The surface this binder covers on its target, an ester cyclase, is a stretch of beta sheet with exposed hydrophobic side chains and charged residues around the rim. A proline-containing loop and a helix border it. The binder is a 64-residue miniprotein that lays two helices across the site.

Target sequence: MAEDAKGLARRWFEEVWNKKREEAISEMFAEGREARGLPEPDSVIRGPEEFKKFYRVMVQTFPDLHVDLDDLIEEGDRVAVRWTATMTHLGDGLGYAPTKKALTLVGASFLRCEDGKIVEGVNFMDFTRLIGELKK

Starting binder: MEEDDDEFIKYAIKRIFSNLKLIIRYFEENGSNGSISPKKLIRILKIALDVQQQQVKDLKEILK

Here is the predicted structure of the unmutated complex.
Amino acid sequence: MAEDAKGLARRWFEEVWNKKREEAISEMFAEGREARGLPEPDSVIRGPEEFKKFYRVMVQTFPDLHVDLDDLIEEGDRVAVRWTATMTHLGDGLGYAPTKKALTLVGASFLRCEDGKIVEGVNFMDFTRLIGELKK
Amino acid sequence: MEEDDDEFIKYAIKRIFSNLKLIIRYFEENGSNGSISPKKLIRILKIALDVQQQQVKDLKEILK
């Protein structure tokens, strides 16, 4: 039985962000495909290796980052995810000295899935809260 | 302090516009072709807009 889009989305967040298995990015994000809405406005992450660069900054900065999925809406090969991330500012990977502040961020990810891999991602994150708290 | 606030405000505005562009693009590409039911489209749109509303709320709080 092939994994549906909802199942792949659950596995993506759990393996990549909660268990922090970097290699899961290559297993689940398709080569040459795009993720948008990540930290630079209007930027595009293309493929697993570019995603790993972003991932490494986030994990170094927030080693305890954890994502809870609040709602998942699946239609065909697409899934829209509403999520809440909790984290503690313990690293300097975003260019700010660690503040040790606990942060909670809301966001959404709209994913399209093919053959057990994410082939498109559009992300809506509250980076305004993130950066605003780290500047302090 | 004021110089840092200006750069942060510019970033926040750019982020809001970037997210709005992504929302518009997503629904132009996926909303008109019938691949997603209208009731699900409205639920999905609400998810994206709720994140935008939270971002504006957080911006107001940070600038207080």

Each step makes one or more mutations in the running best and is compared with it. All structures and rankings here come from computation, with no measured affinities behind them.

What happens with Q to R at position 54, where the second helix rests against the target's V106? The design ranks about the same, so the start remains the running best. Arginine keeps the V106 contact but brings its positive charge near the target's R82, and it finds no acidic partner.

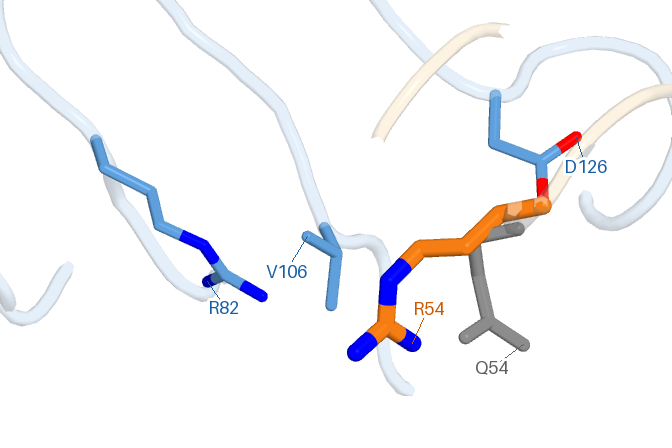
Q to R at position 54, with the old side chain in gray, the new one in orange, and target residues R82, V106 and D126 in blue. These views use one predicted model apiece and draw its polar contacts as dashes; a bond that most other predictions lack is treated as absent in the text.

How about K to R at position 14, a first-helix lysine lying against the target's P41? The ranking is essentially unchanged. Arginine leans on the same proline, which suggests that either long, positive side chain can do this job.

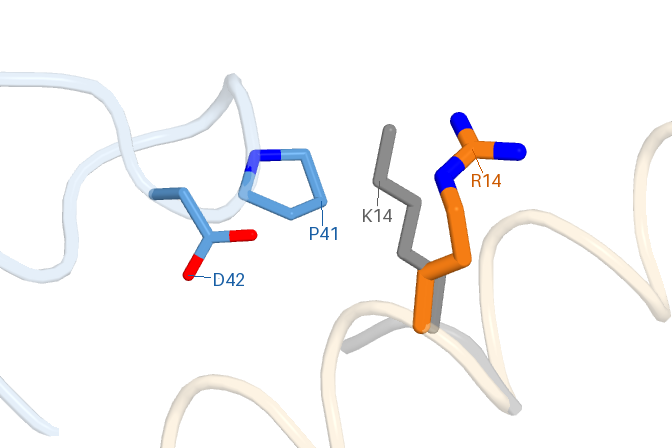
K to R at position 14, beside target P41 and D42.

Does S to Q at position 35 matter, in the binder's loop, where serine only grazes the target's E75 and R78? It ranks level with the running best. Glutamine reaches R78 with a hydrogen bond, but the binder's Y11 and R15 lose bonds to the backbone of target P39 and L38, possibly cancelling the gain.

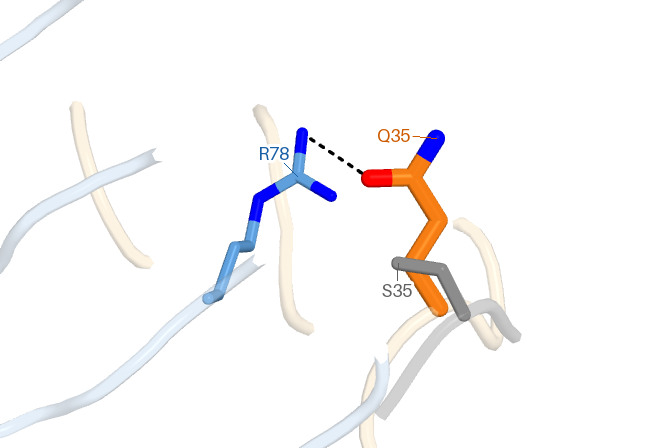
S to Q at position 35, near target R78.

What comes of combining Y to L at position 11, I to V at position 44 and Q to R at position 55? The tyrosine hydrogen-bonds to the target's P39 backbone and touches P41, F127 and I131. The isoleucine sits on target I73, A80 and F110, while the glutamine lies against target D126 and hydrogen-bonds to T128.

This design ranks far worse. It cannot be placed reliably on the target, so there are no new contacts to inspect. Lost packing at positions 11 and 44 or a poorly suited arginine could each contribute.

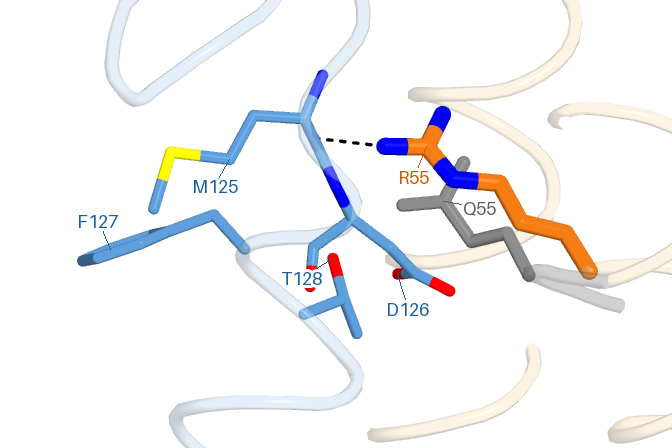
Q to R at position 55, with target M125, D126, F127 and T128.

What does I to F at position 62 do, near the binder's end, where isoleucine meets the target's R129 and G132? The ranking hardly moves. The ring settles against target K135 instead, apparently trading one peripheral contact for another of similar worth.

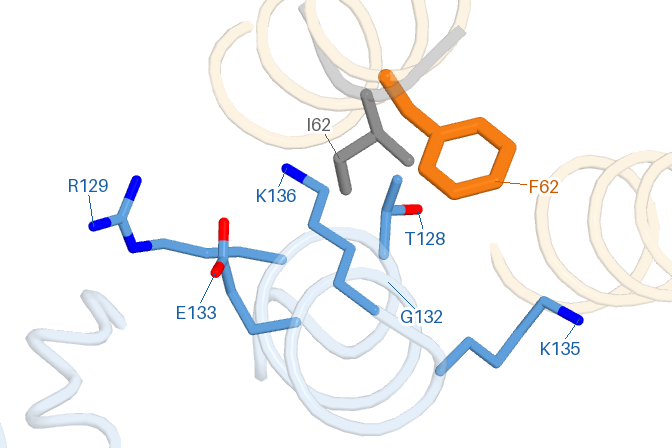
I to F at position 62, near target R129, G132 and K135.

How does K to R at position 40 fare? This lysine lies across the target's I73, forms a salt bridge with E75 and hydrogen-bonds to the E74 backbone. The mutant ranks worse. Arginine makes all the same interactions, so the contacts do not explain the drop.

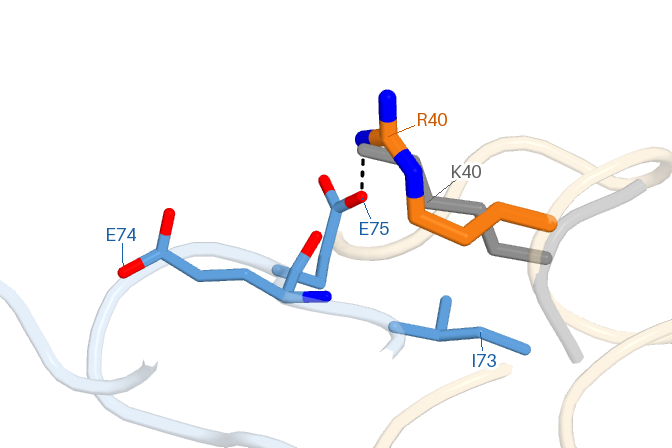
K to R at position 40, beside target I73, E74 and E75.

What about Y to Q at position 11, Q to R at position 55 and L to F at position 59? The tyrosine spans the target's proline loop and helix, and the other two residues both touch target T128. Together the mutations rank far worse, and the model gives no dependable arrangement of the complex. Losing the binder's Y11 and placing arginine at 55 are both shared with the earlier triple mutant, making them suspects without separating their effects.

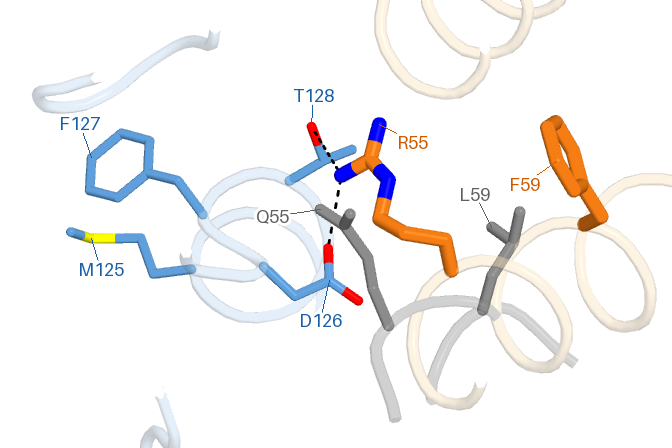
Q to R at position 55 and L to F at position 59, near target M125 through T128.

Does S to R at position 35 change things, given the serine's faint contact with target E75 and R78? It ranks about even with the running best. The arginine sits near the like-charged R78, and the binder's first helix loses some polar contacts with the target's loop. With glutamine also tolerated, position 35 seems to contribute little.

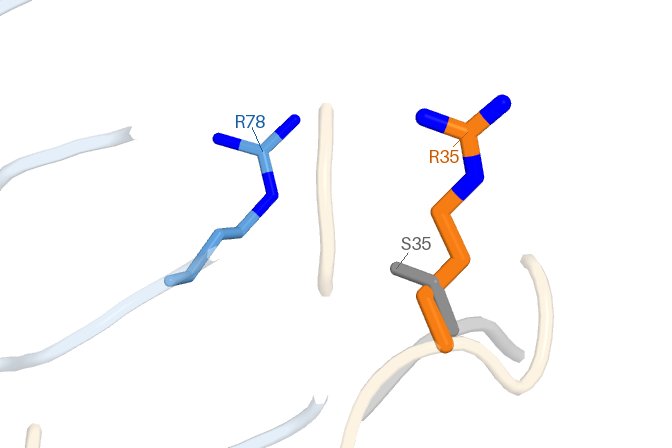
S to R at position 35, next to target R78.

What is the effect of L to M at position 22, where leucine nestles against the target's R36, V122 and F124? The design ranks much as before. Methionine keeps V122 and F124, and reaches target G37 and P41 in place of R36. Nearby, the binder's Y11 and R15 pick up target E40 as other loop contacts lapse, which looks like an even exchange.

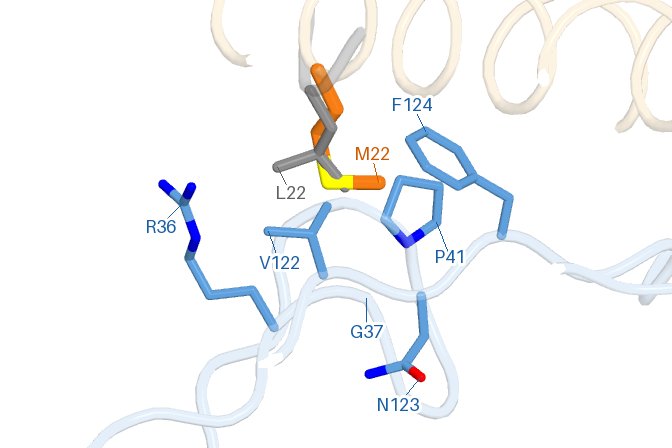
L to M at position 22, among target R36, G37, P41, V122 and F124.

What if R to Y at position 15, K to M at position 40 and R to Q at position 43 arrive together? The binder's R15 hydrogen-bonds to the backbone of target G37, L38 and P39. Its K40 and R43 form salt bridges with target E75 and D71, respectively.

The ranking holds steady. Tyrosine bonds to the backbone of target G37 and M125 and touches P39, P41 and F127. The other two lose their salt bridges but stay on target I73. Either those bridges are dispensable or the tyrosine makes up for them.

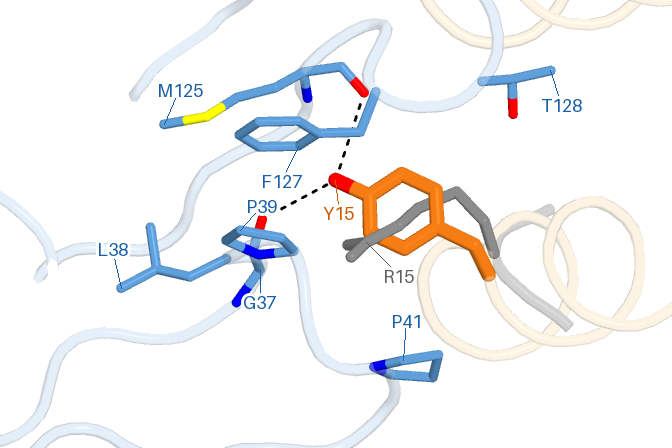
R to Y at position 15, with target G37, P39, P41, M125 and F127.

How does the design respond to Y to D at position 11, L to V at position 22 and V to R at position 51? The tyrosine touches the target's loop and helix, the leucine covers target V122 and F124, and the valine sits on target G107, F124 and M125.

It ranks far worse, with no trustworthy placement on the target. A long, charged arginine plausibly fits badly in the hydrophobic middle of the site. Yet the binder also loses Y11 again, so the blame cannot be assigned to one mutation.

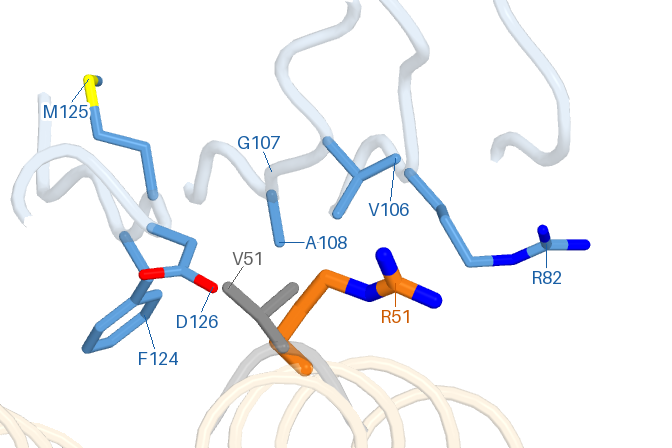
V to R at position 51, near target R82, G107, F124 and M125.

Where do K to V at position 21, N to S at position 30 and K to R at position 40 lead? The original residues make a salt bridge to target D42, a hydrogen bond to target R78 and a salt bridge to target E75, respectively.

The combination ranks worse. Valine has no lasting contact, serine scarcely reaches R78, and arginine keeps E75 but lacks the bond to the target's E74 backbone. Since arginine at 40 already ranks worse alone, the cost of the other mutations is unclear.

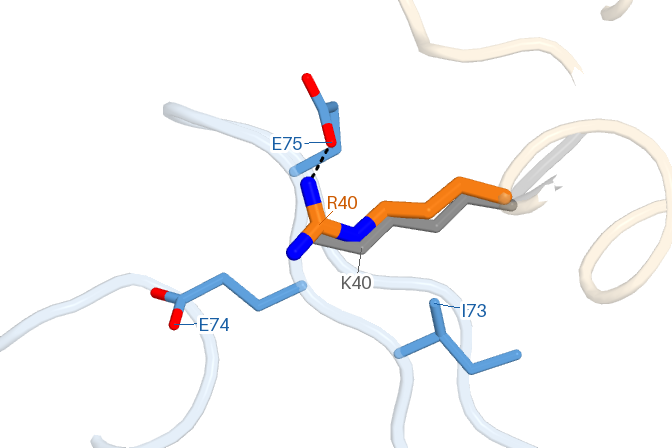
K to R at position 40, shown against target I73, E74 and E75.

What follows from Q to E at position 55, where glutamine touches the target's D126 and hydrogen-bonds to T128? This ranks better and becomes the running best. Glutamate keeps those contacts and adds a hydrogen bond to the T128 backbone.

That residue lies in the first turn of a target helix, where free backbone NH groups tend to welcome a negative charge. This probably outweighs having the acidic D126 close by and losing salt bridges from the binder's K40 and D58. It would also fit the poor showing of designs with arginine here.

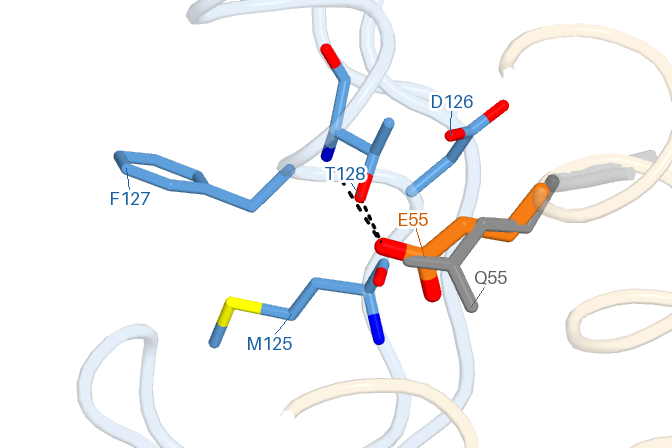
Q to E at position 55, beside target M125, D126, F127 and T128.

What does I to M at position 47 bring? In the running best, now carrying E55, this isoleucine rests only on the target's R82. Methionine ranks better and is carried forward. It spreads over target D71, I73, A80, V81, R82 and F110, so a longer, unbranched side chain seems to follow the sheet more closely.

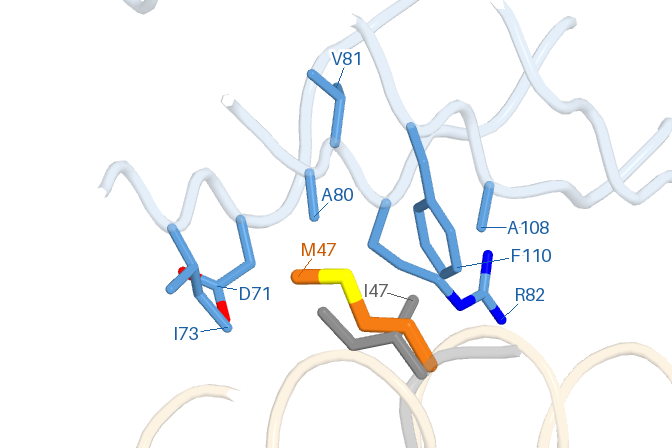
I to M at position 47, over target I73, A80, V81, R82 and F110.

How do F to Y at position 8, A to G at position 48 and D to T at position 58 play out? The phenylalanine lies along target T128, I131, G132 and K135, and the alanine touches target F110 and F124. The aspartate meets target R129 while sitting near the similarly charged D126.

The trio ranks better, and all three are kept. Tyrosine preserves the ring's packing and adds hydrogen bonds to the backbone of T128 and G132. Threonine removes the charge repulsion and hydrogen-bonds to D126 and R129. Glycine largely gives up alanine's contacts, while the binder's Q52 now reaches target F124. The new hydrogen bonds are a likely source of the gain, though none of these mutations is tested alone.

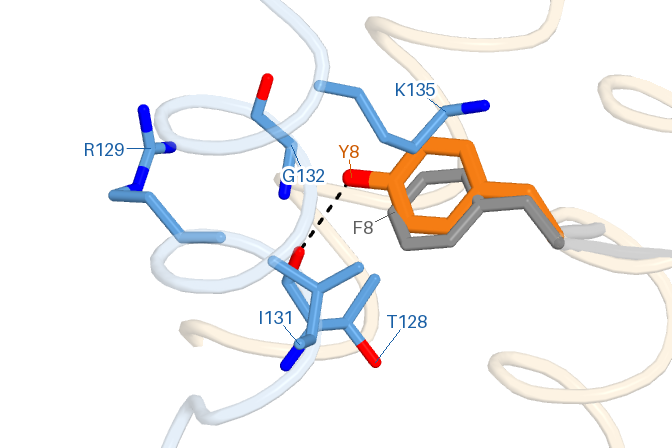
F to Y at position 8, along target T128, R129, I131, G132 and K135.

What happens with S to K at position 18? The serine fits against the target's P41 and D42, hydrogen-bonding to both the side chain and the backbone of D42. The mutant ranks far worse and is dropped. Lysine keeps only the P41 contact, and the salt bridge to D42 passes from the binder's K21 to its K14. A short hydroxyl side chain apparently suits this spot better than a long one, even one with a complementary charge.

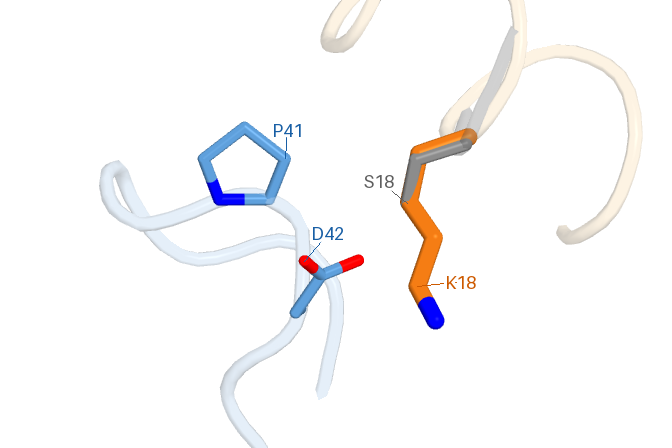
S to K at position 18, beside target P41 and D42.

The best design overall carries F to Y at position 8, I to M at position 47, A to G at position 48, Q to E at position 55 and D to T at position 58. It ranks far better than the start, and its interface is predicted with confidence.

Final binder: MEEDDDEYIKYAIKRIFSNLKLIIRYFEENGSNGSISPKKLIRILKMGLDVQQQEVKTLKEILK

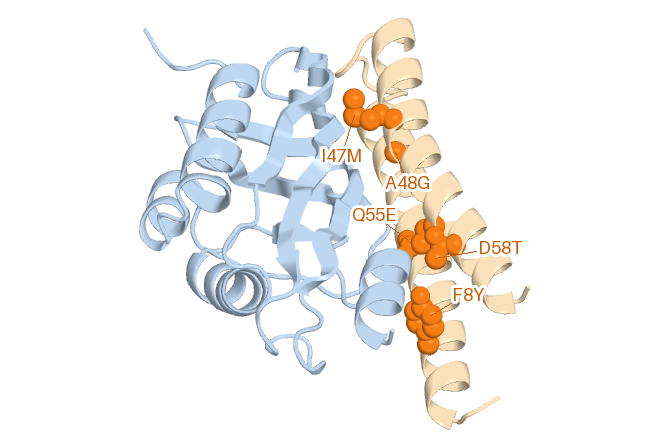
The final complex, with the target in pale blue, the binder in pale orange and the side chains that differ from the start as orange spheres.

Over the target's sheet, the predictions favor hydrophobic cover: a flexible methionine at binder position 47, with the binder's L22, I44 and V51 lying around target F110 and F124. Along the target's helix they favor hydrogen-bonding partners, most clearly glutamate at 55, plus tyrosine at 8 and threonine at 58 as part of a set with glycine at 48. At the target's proline loop, they favor keeping the small serine at 18 and probably the tyrosine at 11.

Binder positions 14, 35, 54 and 62 tolerate the substitutions tried, with no clear gain. The predictions argue against lysine at 18 and arginine at 40. On the weaker evidence of combined mutations, they also argue against replacing the binder's Y11 or putting arginine at 51 or 55.